The target was a flavin reductase from Bradyrhizobium, with this sequence: MIDAGRAIATATPETFREVSRKWASGIAVVTAVDSHGALFGTTMSAVVSLSISPLQYLICIDRKSNSLPAITSTGWFCINMLSSSQERIAMTFAKKGTDKFSAISYREGLNRLPIIQDVASYIICHLNSSFDGGDHVIIVGDVIEIGLHDASPLVYLNGRFNNG

The site was a surface of β-strands and neighboring loops. The starting binder was an 80-residue miniprotein: MKKIELTEEEKELFKKVFTENRGSEEERKRFRKLLKRIIKELKEGGYIQIEKDGYTIIYQLIKKILKIVLKRLGMEDLLK

Modelled complex:
Amino acid sequence: MIDAGRAIATATPETFREVSRKWASGIAVVTAVDSHGALFGTTMSAVVSLSISPLQYLICIDRKSNSLPAITSTGWFCINMLSSSQERIAMTFAKKGTDKFSAISYREGLNRLPIIQDVASYIICHLNSSFDGGDHVIIVGDVIEIGLHDASPLVYLNGRFNNG
Amino acid sequence: MKKIELTEEEKELFKKVFTENRGSEEERKRFRKLLKRIIKELKEGGYIQIEKDGYTIIYQLIKKILKIVLKRLGMEDLLK
């Protein structure tokens, strides 16, 4: 309860983040490869199962991410849904840098997309459409390939990684 | 939608040629024959399921997706 003697502040970026931390989510690394063969990956929680007919997933990617041009130019990306043992991988791909892939185990999937080893699941998508989402771009992908693994997912809640 | 049945040899061929874009000239010829056999079912929403490396891997390659992938493989003629 807010003290009756204080004005109620408008929503701020900080209160927005504070509220958002209460929504439990999975954690994924979205990987891509550009036309020159350079590999990209970025950690995100903004991943949604969108449609069953046709099979589609949706991601929200920061306009400043170097992964965005790779995805838009080639049309391919992989959603690597991390397992509960992979919080260091989540932290690695949440930071800026060009040498992230040397620090982890991955294999080449369809179209040379990096598939991170031992993830709980992965989804290879082809770009269907993109939409303006403020400082992010909403990307809808047609599902091409799903890999399912018997592993517990990594969960993000209250600004912390948890077991699923 | 219907599961498309593949033999173990056909699953290995699918992995090598479709997924990895590799394979000898003979393996690519066999893959083309496999695709000819199943392409109608794929266009109609049939799916392929492969067990590998602890994963259950599922492909649903509807007409739009087949065109994209077959262009990459140099096999677009199979959509005629």

Every structure, and every verdict of stronger, weaker or unchanged binding, was a computational prediction rather than a measurement.

In the starting model, the binder's second strand paired with a target strand, Thr56 and Ile58 forming backbone hydrogen bonds with target Leu148 and Ile146. The binder's third helix lay against target Trp76, Asn111, His126, Asp142 and Ile144. Each step was made on the best design so far, called the reference, and compared with it.

## Step 1: Ile58 to Lys

Replacing Ile58 with Lys was disfavored by the calculation. Ile58 had joined the strand pairing opposite target Ile146, whereas the variant could not be placed reliably. Lysine has the same backbone groups, so its charge or lower strand preference was the likelier cause.

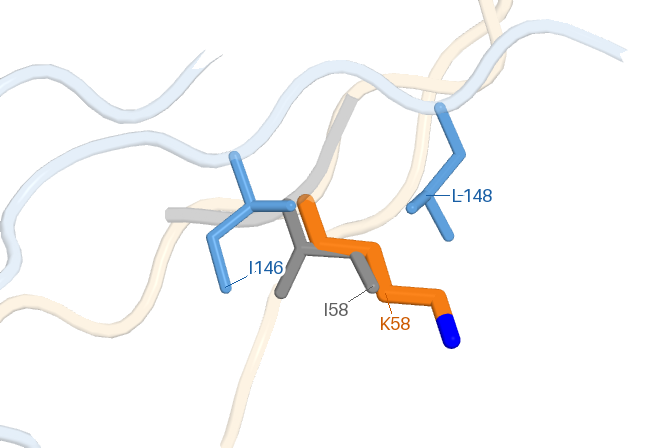
Binder Ile58 (gray) to Lys (orange), with target Ile146 and Leu148 in blue. Only one of the repeated predictions is pictured each time, with dashes for its possible hydrogen bonds; some don't hold up in repeat predictions, and the text doesn't count them.

## Step 2: Arg22 to Lys, Thr56 to Tyr

With Arg22 changed to Lys and Thr56 to Tyr, the binder was predicted to bind much more weakly. Loop residue Arg22 had made no lasting target contact, while Thr56 had paired with target Leu148. No dependable complex emerged. The strand replacement was the more plausible cause, though it was not tested alone.

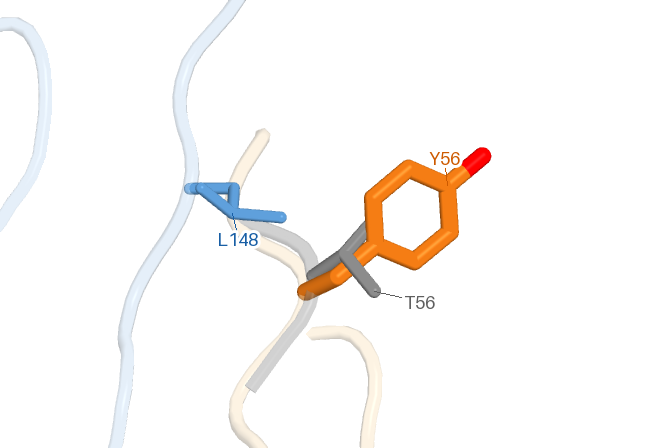
Thr56 to Tyr, with target Leu148.

## Step 3: Gln60 to Asn

The modelled interface improved when Gln60 became Asn, and this variant became the reference. Glutamine had rested against target Leu55. Asparagine instead hydrogen-bonded to the backbone of target Val143, paired backbones with Ile144 and packed against it. The shorter amide apparently let the strand pairing extend, outweighing a lost hydrogen bond between binder Tyr59 and target Glu145.

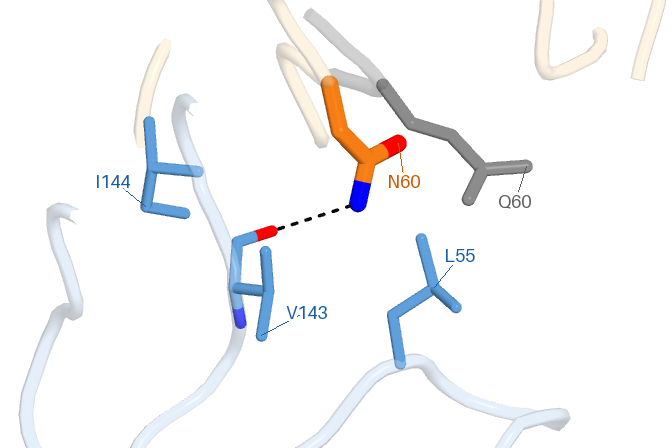
Gln60 to Asn, with target Leu55, Val143 and Ile144.

## Step 4: Tyr59 to Arg

Tyr59 to Arg was far inferior by the score. The tyrosine had lain against target Glu145. Arginine might have offered that acid a salt bridge, but the model found no convincing binding mode, suggesting that aromatic packing mattered more than opposite charge.

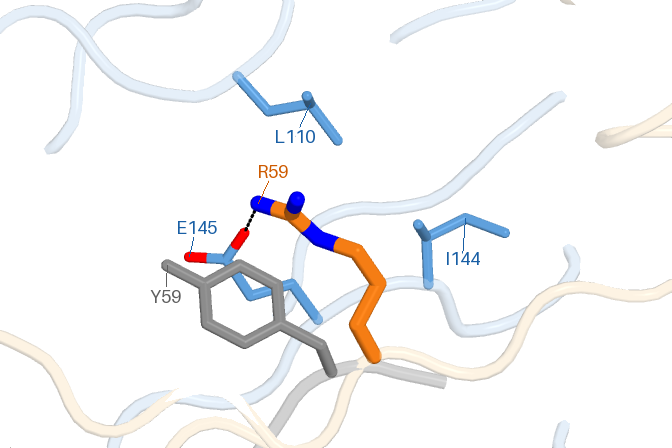
Tyr59 to Arg, with target Leu110, Ile144 and Glu145.

## Step 5: Ile58 to Leu, Asn60 to Asp

Together, Ile58 to Leu and Asn60 to Asp were expected to hurt badly. The original residues had bonded to the target backbone at Val143, Ile144 and Ile146, and the variant's placement was uncertain. Leucine lacks the β-branching that suits strands, and aspartate lacks asparagine's side-chain hydrogen-bond donor. Either loss could have been responsible.

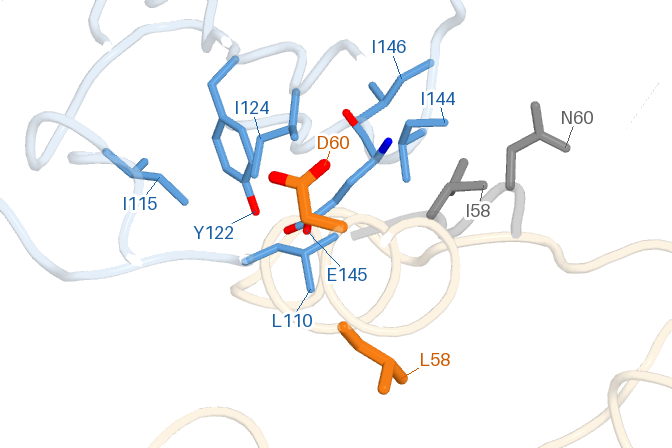
Ile58 to Leu and Asn60 to Asp, overlaid on the reference pose, with target residues including Ile144, Glu145 and Ile146.

## Step 6: Phe18 to Tyr

The calculation favored Phe18 to Tyr, which was carried forward. At this position in the binder's first helix, both rings only grazed target Leu110, so the contacts did not explain the gain.

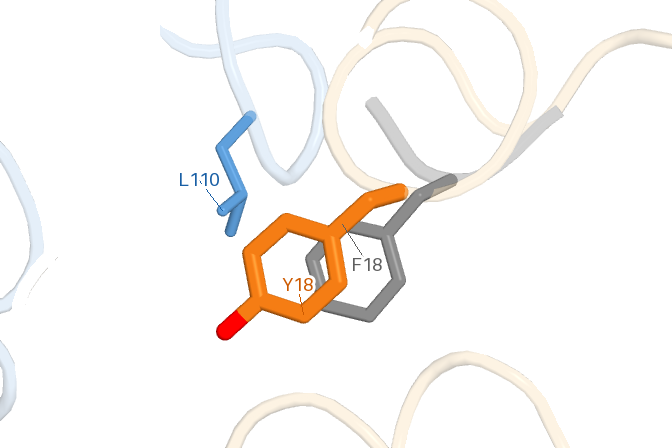
Phe18 to Tyr, with target Leu110.

## Step 7: Ile57 to Tyr

On replacing Ile57 with Tyr, the modelled interface deteriorated sharply. Isoleucine had packed against target Glu145, whereas tyrosine met Tyr122 instead. The larger ring may have fitted poorly beside the paired strands.

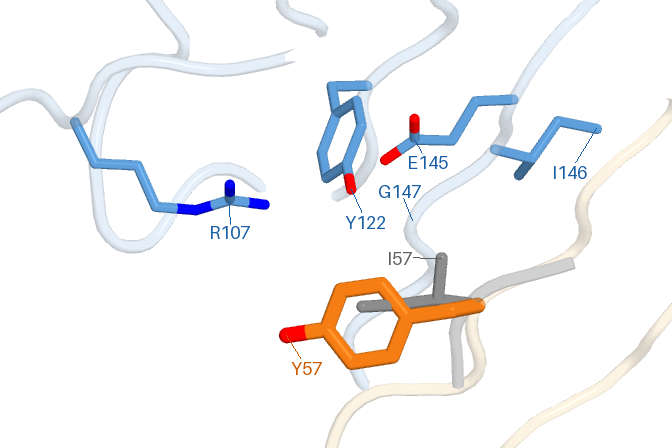
Ile57 to Tyr, with target residues including Arg107, Tyr122 and Glu145.

## Step 8: Ile58 to Glu

Ile58 to Glu was strongly disfavored by the calculation. In the reference, Ile58 both paired with and packed against target Ile146; with glutamate, no reliable arrangement was found. Charges of both signs had now fared poorly here, consistent with a need for a nonpolar side chain.

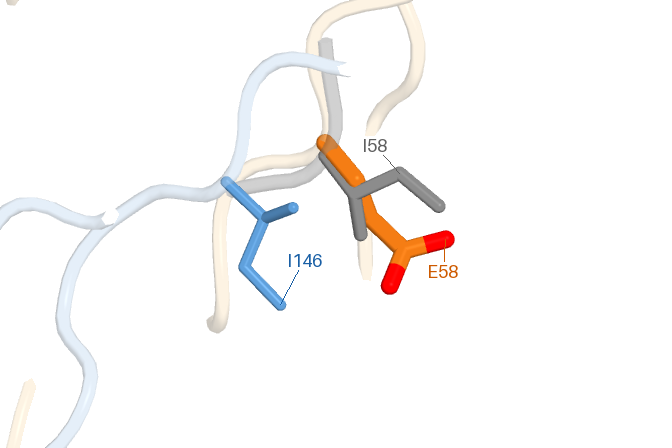
Ile58 to Glu, with target Ile146.

## Step 9: Ile57 to Ala, Arg72 to Tyr

Ile57 to Ala combined with Arg72 to Tyr gave much weaker predicted binding. Ile57 had touched target Glu145, and Arg72, in the third helix, had touched target Asn111. The variant had no trustworthy position on the target. Alanine may have removed useful strand packing, but the two effects could not be separated.

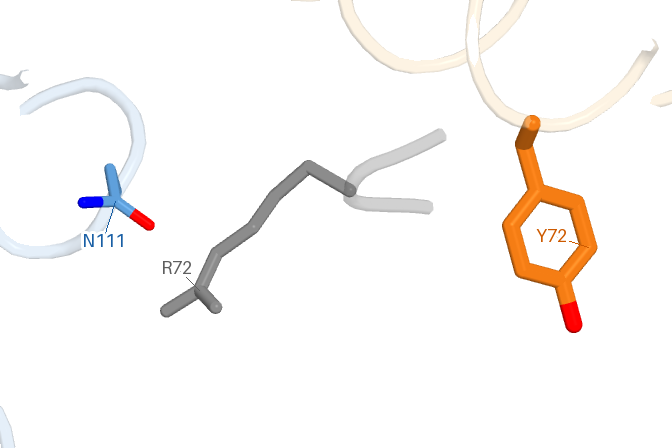
Arg72 to Tyr, overlaid on the reference pose, with target Asn111.

## Step 10: Tyr18 to His, Tyr55 to Glu

The pair Tyr18 to His and Tyr55 to Glu was markedly inferior by the score. Position 18 still only brushed target Leu110. Tyr55 had hydrogen-bonded to the backbone of target Val119 and nestled among Val119, Tyr122, Gly147, Leu148 and His149. Glutamate kept only the His149 contact and added a salt bridge to target Arg107, probably a poor exchange for the ring, although His18 may also have contributed.

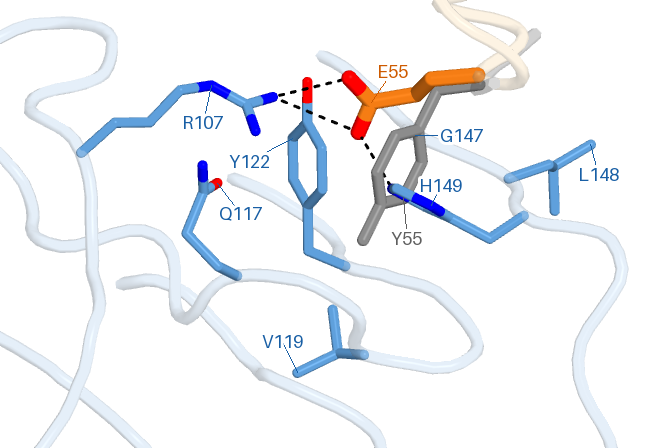
Tyr55 to Glu, with target residues including Arg107, Val119, Tyr122 and His149.

## Step 11: Lys15 to Tyr, Tyr18 to Trp

With Lys15 to Tyr and Tyr18 to Trp, the binder was predicted to bind more tightly, and both replacements entered the reference. Lys15 had lacked a stable contact, whereas Tyr15 just reached target Arg107; Trp18 remained at the fringe of target Leu110. Elsewhere, binder Tyr55 gained a hydrogen bond to the backbone of target Ile116, and binder Lys64 gained packing against Asp142. The benefit may have been indirect, and neither replacement could be credited alone.

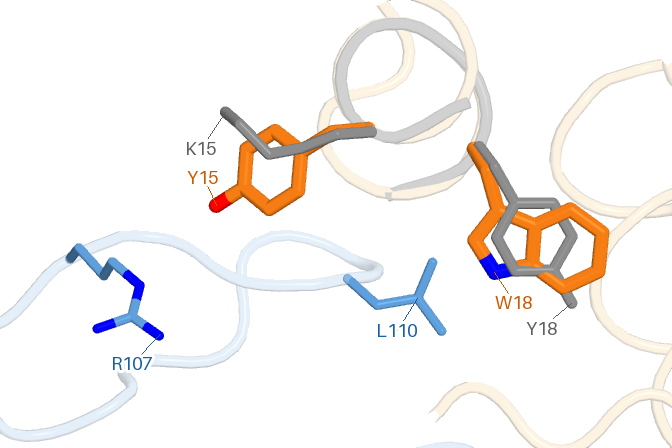
Lys15 to Tyr and Tyr18 to Trp, with target Arg107 and Leu110.

## Step 12: Leu35 to Met

Leu35 to Met left predicted binding essentially unchanged and was not kept. Neither side chain, in the binder's second helix, engaged the target consistently, so a similar nonpolar residue presumably made little difference.

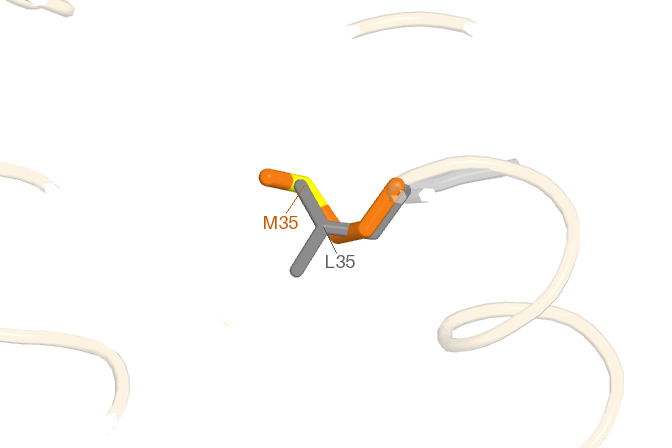
Leu35 to Met, with no target residue near enough to draw.

## Step 13: Ile65 to Trp, Ile68 to Thr

With Ile65 to Trp and Ile68 to Thr, both in the third helix, the modelled interface deteriorated greatly. Trp65 kept the contact with target Ile144 and added Asp142, while Thr68 kept target Trp76 but lost His126. The Tyr55 and Lys64 contacts gained in step 11 also disappeared. Crowding by tryptophan or reduced nonpolar coverage by threonine could have explained the result.

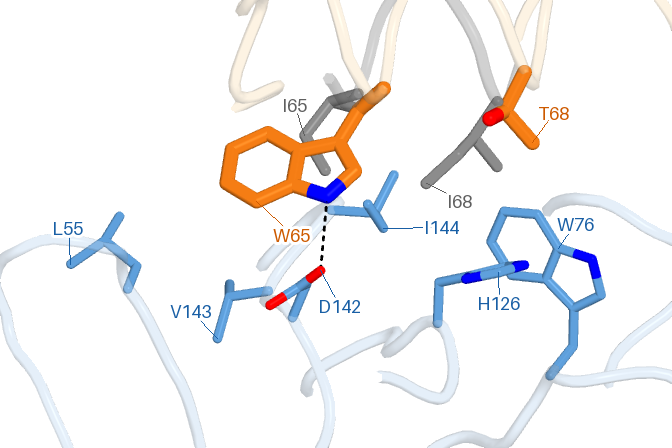
Ile65 to Trp and Ile68 to Thr, with target residues including Trp76, His126, Asp142 and Ile144.

## Step 14: Tyr59 to Trp, Lys64 to Gly

Tyr59 to Trp with Lys64 to Gly was expected to hurt severely. Trp59 stayed against target Glu145 and added a hydrogen bond to it. Glycine, however, lost the lysine's salt bridge and packing with target Asp142, and binder Tyr55 lost its bond to Ile116. The missing charge pair and glycine's tendency to loosen helices were plausible causes, though neither replacement was isolated.

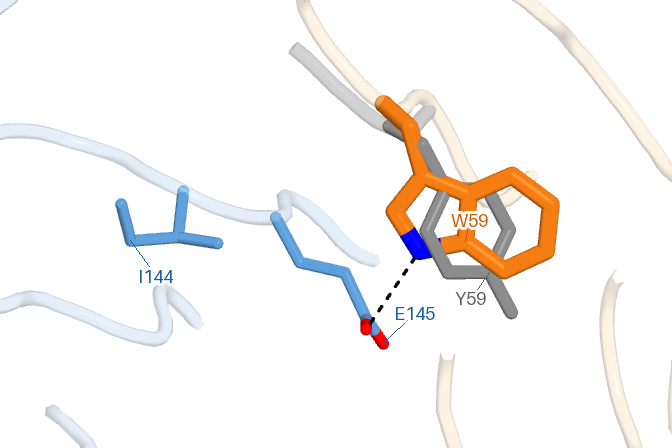
Tyr59 to Trp, with target Ile144 and Glu145.

## Step 15: Tyr55 to Lys

Changing Tyr55 to Lys gave far weaker predicted binding. Tyrosine had hydrogen-bonded to the target backbone at Ile116, Asp118 and Val119. Lysine lost those bonds and the packing against Val119, Tyr122 and Gly147, retaining only Leu148 and His149. As with glutamate, a flexible charged chain seemed unable to replace the ring and its hydroxyl.

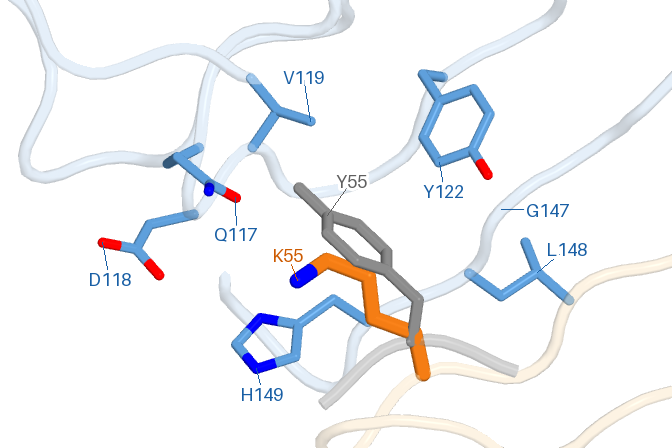
Tyr55 to Lys, with target residues including Asp118, Val119, Tyr122, Leu148 and His149.

## Step 16: Ile62 to Val, Arg72 to Glu

Ile62 to Val with Arg72 to Glu was superior by the score, and both were kept. Loop position 62 had no persistent target contact in either form. Arg72 had touched and hydrogen-bonded to target Asn111. Glu72 did the same, while also bonding to that residue's backbone and packing against Trp76 and Leu110.

Elsewhere, binder Trp18 gained a hydrogen bond to target Glu145, the backbone of binder Thr19 bonded to Arg107, and binder Asn21 met Leu110. The Tyr55 and Lys64 contacts gained in step 11 were lost, so they appeared dispensable. Glu72 plausibly seated the helix better, but a contribution from Val62 could not be excluded.

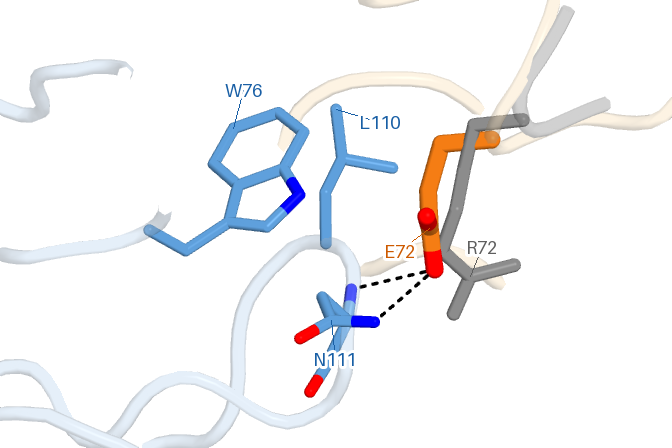
Arg72 to Glu, with target Trp76, Leu110 and Asn111.

## The resulting design

The best design came from step 16 and carried Tyr15, Trp18, Asn60, Val62 and Glu72. It was far superior to the start by the score, with a confidently predicted interface. Its sequence was: MKKIELTEEEKELFYKVWTENRGSEEERKRFRKLLKRIIKELKEGGYIQIEKDGYTIIYNLVKKILKIVLKELGMEDLLK

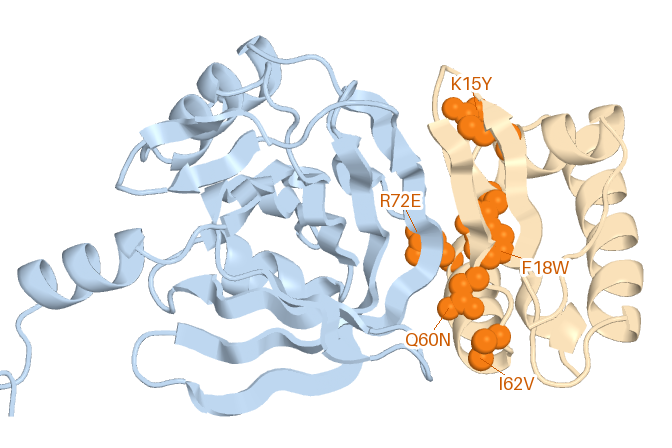
The final complex, with the target pale blue, the binder pale orange and side chains differing from the start as orange spheres.

The predictions favored a binder strand paired along target Ile144 to Leu148. On that strand they preferred tyrosine at 55 for packing and hydrogen bonds, β-branched nonpolar isoleucines at 57 and 58, an aromatic ring at 59 and the short amide of asparagine at 60, with Thr56 retained.

In the third helix, the favored design set Lys64 against target Asp142, nonpolar residues at 65, 68, 69 and 73 over the patch around target Trp76, Leu110 and Ile144, and Glu72 at target Asn111. A large aromatic at binder position 18 was also favored. Much of the helix evidence came from paired replacements and was less certain.

The clearest things to avoid, by these predictions, were charged side chains at binder positions 55, 58 and 59 and a bulky ring at 57.